# Nanobody side chains against a four-helix bundle protein

The target is a four-helix bundle protein: MTTINKFEKLEIWQEAQLLAKEIHLISKETELKTNFRFKEQIKSSSGSMMDNIAEGFETDGNIEFGQFLSIAKGSVGKCRSQIYRLYDYEYISEDKFVELKNKYENLSDRIIKNFIAYLNKKDFKGTNFQ

Starting nanobody, numbered sequentially along the chain: QVQLVESGGGLVQAGGSLRLSCAASGSITGIDFMGWYRQAPGKQRELVAAILSSGSLDYGDFVKGRFTISRGNAKNTVYLQMNSLSVEDTAVYYCAAQGKDALGRDRVYWGQGTQVTVSS

Predicted structure:
């Protein structure tokens, strides 16, 4: 069993980091650079993916960890929606769109699987779900 | 109010099969996963199987191909086909679902559990 004691070793954090970097490059190298409002929106969403995963890892409470992962999952969903706008506005190619869409879908699944595994060791009593 | 209703548990001889079902009712939306956990006396609760909204599957290591989770035709229903059962599978099996409540908050819901007993 591998012990993870730093959020930098979490695969979901590492994938969020790579995706945030891809968004950063798109914001500098495509016509997105001139759409300032949308650019700020997508940069905020991509940063939130990373930050909420890290904060959840650093929080001592099991319930709090789940809450931060849920927030991160929401941010991934927001980013995935925004990828459609990047494509619809013709800021990225179809190939890049398909690549990013798949990566965000995979990240969402990984976050959910981490939560599923996290529940393995909890002593739940039916109604403890806040 | 969200309610998970399990059925299909019972007593079965080793090598036999059971099919569990679980239906979610009430104000649950945006389901991220539905699945099954089990807990035997003196042991920790462990994942048996989960199906994610994407269709992706997740199984506990002990399943080793013996169990299959699937969605029913009705939304918010899952089934667990359990084959080649052994005494080590004896446990209370709990349905679980993660989704949004009426206020849009992410929540995990648990059923009351159904007993599965495998006799040798």
């Amino acid at each position: 069993m591998t012990t993870i004691n730093k959020f930098e070793k979490l695969e979901i954090w590492q994938e969020a980091q790579l995706l945030a970097k891809e968004i950063h490059l798109i914001s500098k190298e495509t016509e997105l650079k001139t759409n300032f409002r949308f650019k700020e929106q997508i940069k905020s969403s991509s940063g939130s993916m990373m930050d909420n995963i890290a904060e959840g890892f650093e929080t001592d409470g099991n319930i709090e960890f789940g809450q931060f992962l849920s927030i991160a999952k929401g941010s991934v969903g927001k980013c995935r929606s925004q990828i459609y706008r990047l494509y619809d506005y013709e800021y990225i190619s179809e190939d890049k769109f398909v690549e990013l869409k798949n990566k965000y879908e995979n990240l969402s699944d990984r976050i959910i699987k981490n939560f599923i595994a996290y529940l393995n060791k909890k002593d739940f009593k039916g109604t403890n779900f806040q | 109010q969200v309610q998970l209703v399990e059925s299909g548990g019972g007593l079965v001889q080793a090598g036999g099969s059971l099919r569990l079902s679980c239906a979610a009712s009430g104000s649950i939306t945006g389901i991220d996963f539905m699945g099954w956990y089990r807990q035997a006396p003196g042991k920790q609760r462990e994942l048996v199987a989960a199906i994610l909204s994407s269709g992706s599957l997740d199984y506990g290591d002990f399943v080793k191909g013996r169990f299959t989770i699937s969605r029913g035709n009705a939304k918010n229903t899952v089934y667990l086909q359990m084959n080649s059962l052994s005494v080590e599978d004896t446990a209370v099996y709990y349905c679980a679902a993660q989704g949004k409540d009426a206020l849009g908050r992410d929540r995990v819901y648990w059923g009351q559990g159904t007993q599965v007993t495998v006799s040798s």

Every structure and binding outcome here is a computer prediction, and none has been measured.

## CDR2 and CDR1

Would the nanobody with S56→L and D58→S bind less well than the starting design?

Prediction: No, it would bind better. In CDR2, S56 hydrogen-bonds to target K113, whereas L56 rests against target D109. D58 only grazes target K113 and I116, and S58 has no lasting contact. Binder R45 and W110 also lose touch with target F124. Neither swap can be credited alone, and both carry forward in the best design so far.

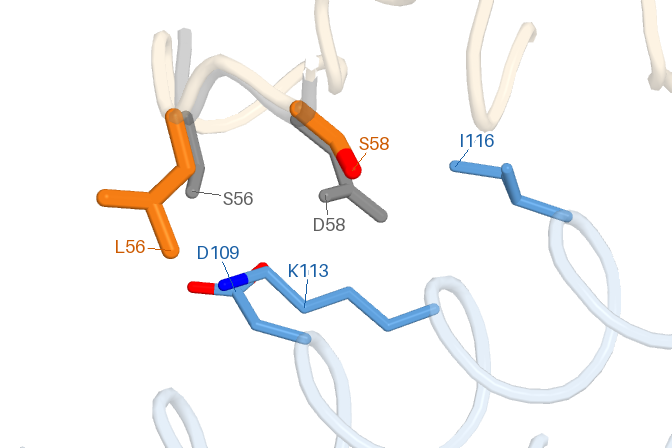
S56→L and D58→S near target D109, K113 and I116, with old side chains gray, new ones orange and target residues blue. Only one of the repeated predictions is pictured each time, with dashes for its possible hydrogen bonds; some don't hold up in repeat predictions, and the text doesn't count them.

Does L56→R give better affinity than the best design so far?

Prediction: No, much poorer affinity. Leucine lies against target D109, while the arginine design has no reliable placement. Opposite charges might be expected to attract, but this spot may prefer a compact, nonpolar side chain.

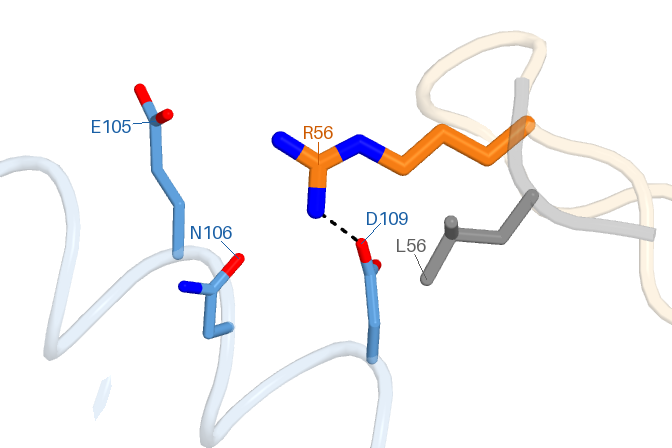
L56→R beside target E105, N106 and D109.

What does S54→N do to the strength of the complex?

Prediction: It weakens it greatly. S54 in CDR2 hydrogen-bonds to target D109, and with asparagine the binding arrangement becomes uncertain. Asparagine can also donate hydrogen bonds, so serine's small size and short reach probably matter.

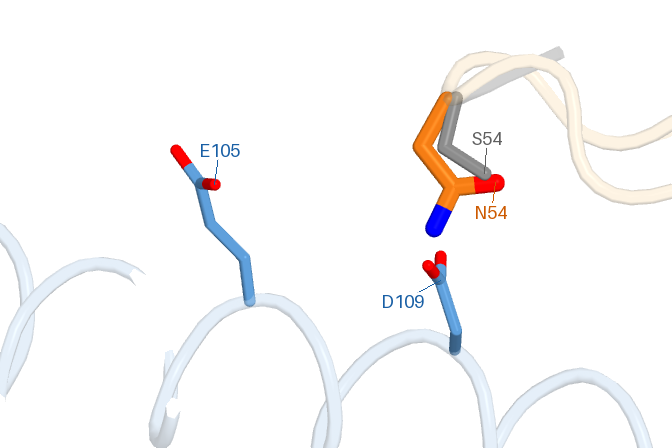
S54→N overlaid on the earlier pose, near target E105 and D109.

Should I expect F33→M to leave binding intact, or change it?

Prediction: Change it, much for the worse. F33 in CDR1 sits against target I112, I116 and L119, a hydrophobic stripe along one helix. Methionine yields no convincing fit, perhaps because a flexible chain cannot replace a broad, rigid ring.

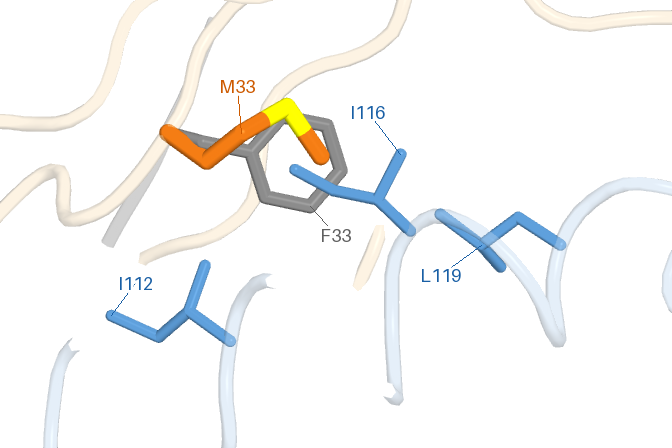
F33→M beside target I112, I116 and L119.

Assume D32→V is introduced. Is binding predicted to drop?

Prediction: Yes, sharply. D32 in CDR1 touches target K73 and I112 and forms a salt bridge with the lysine. Valine instead meets target N62, F115 and L119, with the nanobody docked differently. The charge pair may help anchor the original orientation.

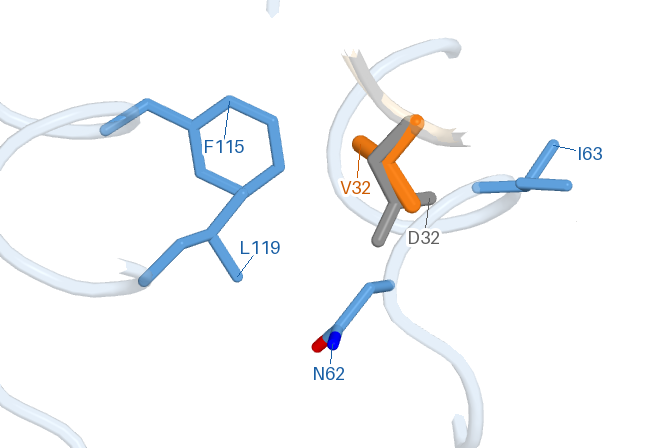
D32→V near target N62, I63, F115 and L119, with the old binder overlaid on the new pose.

Quick check on A50→W: gain, loss, or wash?

Prediction: A large loss. A50 in CDR2 nestles against target I116, and the tryptophan design cannot be placed with confidence. Where a methyl group already reaches the target, a double ring probably has no room.

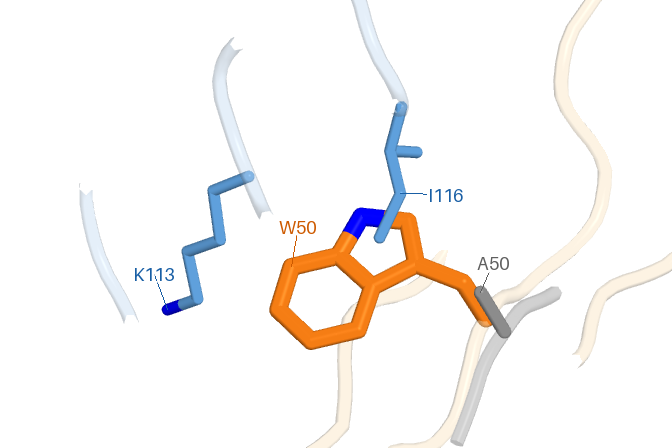
A50→W overlaid on the earlier pose, near target K113 and I116.

Would a design with F33→L and L52→M bind less well than the best design so far?

Prediction: Yes, far less well. F33 covers target I112, I116 and L119, while L52 in CDR2 touches target D109, I112 and I116. Both replacements are hydrophobic, yet no dependable complex emerges. Shape seems to matter, though either swap could be responsible.

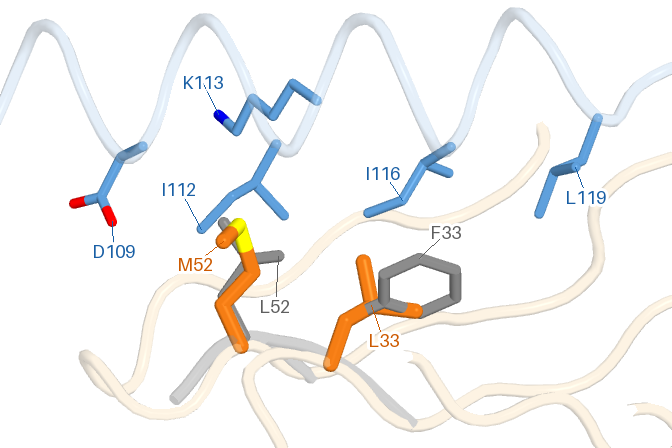
F33→L and L52→M overlaid on the earlier pose, near target D109, I112, K113, I116 and L119.

Does S54→D improve affinity over the best design so far?

Prediction: No, affinity is much poorer. Serine's hydrogen bond to target D109 gives way to an unresolved interface. Aspartate is larger, normally cannot donate that bond, and probably repels the target's carboxylate.

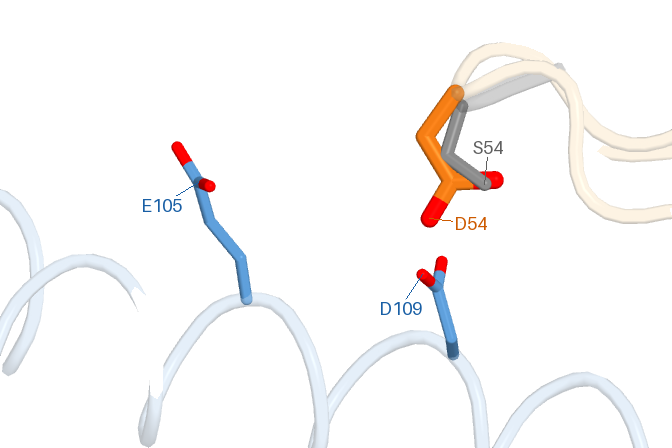
S54→D overlaid on the earlier pose, near target E105 and D109.

How does F33→V affect the strength of the complex?

Prediction: It weakens it severely. The valine design has no trustworthy docking arrangement. Its short, branched side chain is probably unable to span target I112, I116 and L119 as phenylalanine does.

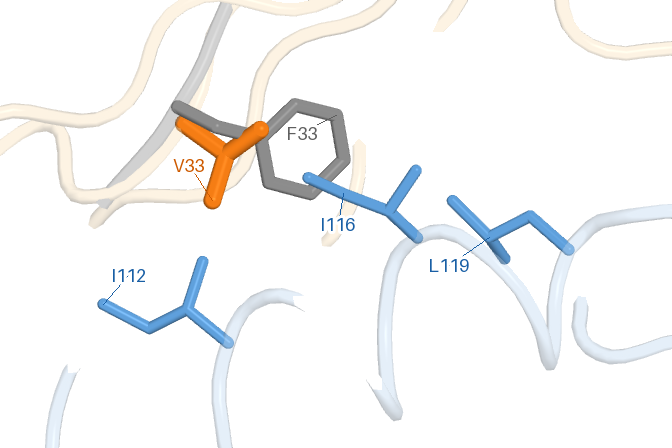
F33→V overlaid on the earlier pose, near target I112, I116 and L119.

## CDR3 alongside the other loops

Should I expect Q98→W to preserve binding, or change it?

Prediction: Change it, for the better. Q98 in CDR3 touches target F115. Tryptophan keeps that contact and reaches target S70, K73 and I112, while binder F33 also gains contact with target F115. The broad indole ring appears to help by bridging two helices. W98 joins L56 and S58 in the best design so far.

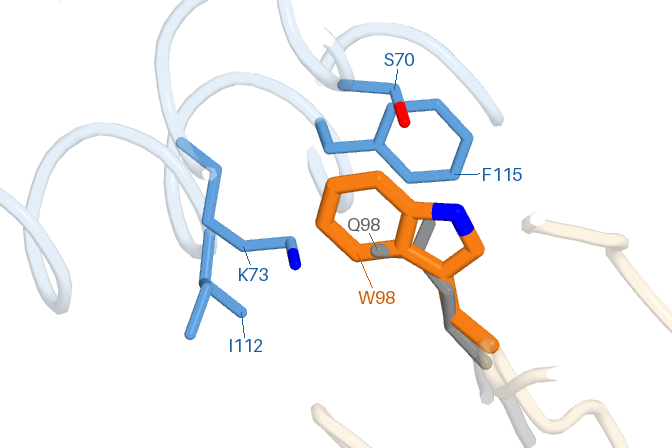
Q98→W beside target S70, K73, I112 and F115.

Suppose F33→Y and W98→R are introduced together. Is binding expected to fall?

Prediction: Yes, steeply. F33 lies against target I112, F115, I116 and L119, and W98 against target S70, K73, I112 and F115. After the swaps, the nanobody's placement is uncertain. A hydroxyl on the hydrophobic stripe or a positive charge near target K73 could each be costly, but their effects cannot be separated.

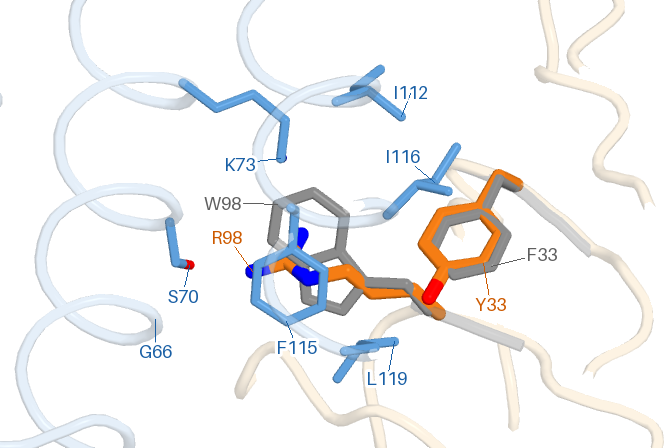
F33→Y and W98→R overlaid on the earlier pose, near target S70, K73, I112, F115, I116 and L119.

Is L56→H a gain, a loss, or a wash?

Prediction: A large loss. In the best design so far, L56 touches target D109 and K113. Histidine holds no stable contact, and the nanobody shifts. Binder W98 picks up target L69 and I111, but binder D32 no longer packs against target K73, and binder F33 and R45 lose contacts with target L119. The polar ring seems a poor substitute for leucine's nonpolar surface.

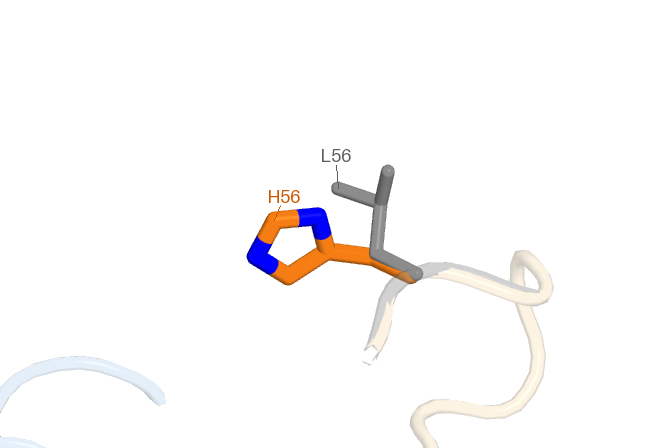
L56→H with the old binder overlaid on the new pose and no target residue close enough to draw.

Would the L56→K design bind less well than the best design so far?

Prediction: Yes, much less well. Leucine leans on target D109 and K113, whereas lysine produces no credible arrangement. As with arginine, a long, positive side chain may pack poorly here or be repelled by target K113.

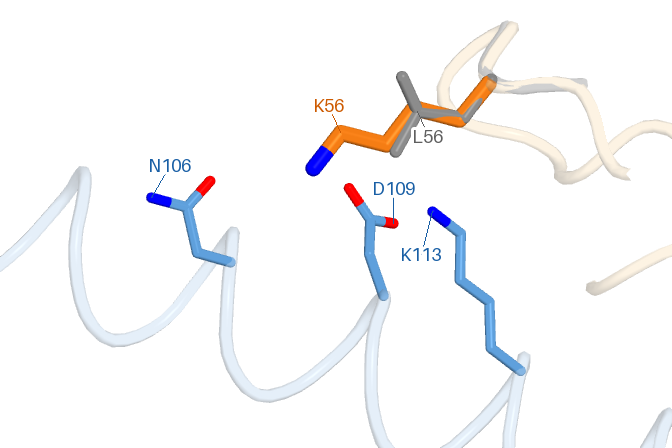
L56→K overlaid on the earlier pose, near target N106, D109 and K113.

Do S54→M and W98→M together give better affinity?

Prediction: No, far poorer affinity. S54 bonds to target D109, and W98 spreads across target S70, K73, I112 and F115. With both methionines, no clear binding mode appears. Methionine offers neither a small hydroxyl nor a flat ring, so either swap, or both, could explain the decline.

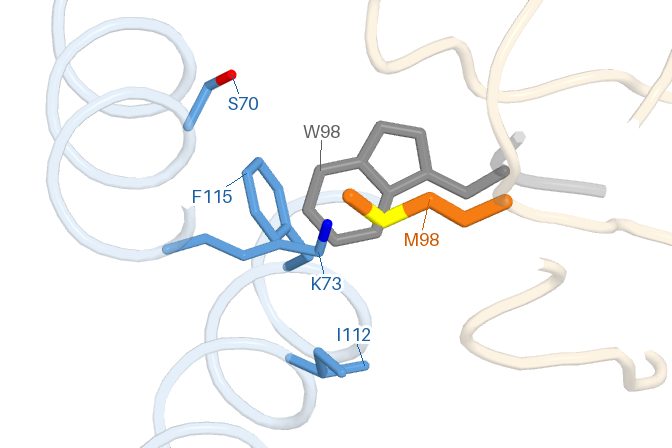
W98→M beside target S70, K73, I112 and F115.

What does S54→Y do to the strength of the complex?

Prediction: It weakens it greatly. Serine's hydrogen bond to target D109 is lost, and tyrosine lies against target Q67 and S70 in a different binding orientation. Tyrosine keeps a hydroxyl, but probably holds it too far out on too bulky a side chain.

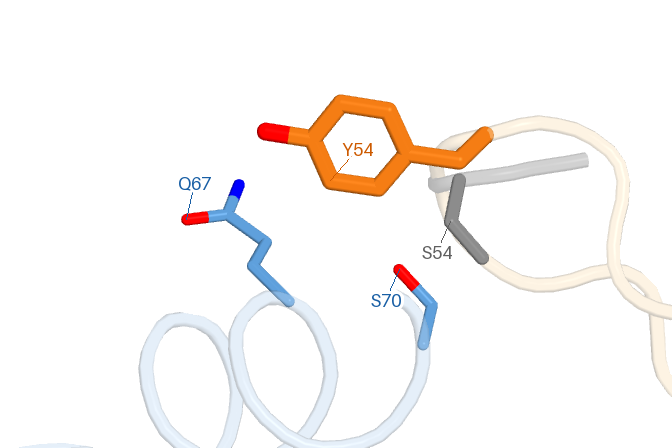
S54→Y near target Q67 and S70, with the old binder overlaid on the new pose.

Should I expect D106→T to leave binding as it is, or change it?

Prediction: Change it, for the better. D106 in CDR3 touches and hydrogen-bonds to target S70. Threonine does both and also reaches target Q67. Binder W98 gains target G66 and L69 while leaving K73, and binder F33 loses target F115. Binder K100 no longer sits close to the like-charged target K73. Added packing and eased repulsion may both contribute, and T106 is kept.

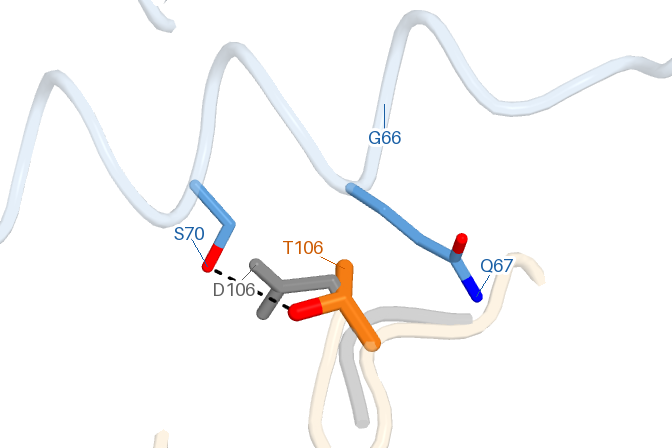
D106→T near target G66, Q67 and S70, with the old binder overlaid on the new pose.

## The whole interface

The best design overall carries S56→L, D58→S, Q98→W and D106→T. Its interface is modelled with confidence, and it is predicted to bind far better than the starting nanobody.

Its sequence is: QVQLVESGGGLVQAGGSLRLSCAASGSITGIDFMGWYRQAPGKQRELVAAILSSGLLSYGDFVKGRFTISRGNAKNTVYLQMNSLSVEDTAVYYCAAWGKDALGRTRVYWGQGTQVTVSS

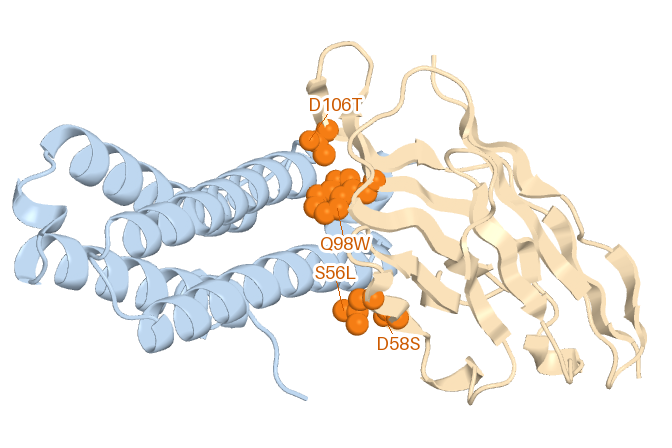
The final complex, with the target pale blue, the binder pale orange and side chains that differ from the start as orange spheres.

The predictions favor a binder that covers the target's hydrophobic I112, F115, I116 and L119 with closely fitting side chains. On the nanobody, that means phenylalanine at 33, a small alanine at 50 and a broad tryptophan at 98, supported by Y37, L47, L52, V108 and W110.

Around that core, they favor aspartate at 32 to pair with target K73, serine at 54 to bond with target D109, and threonine at 106 beside target Q67 and S70. Leucine is preferred at 56, though its gain over serine appears only together with D58→S.

They disfavor enlarging binder A50 or S54, exchanging D32 for valine, replacing F33 with a non-aromatic side chain, and putting arginine, lysine or histidine at 56.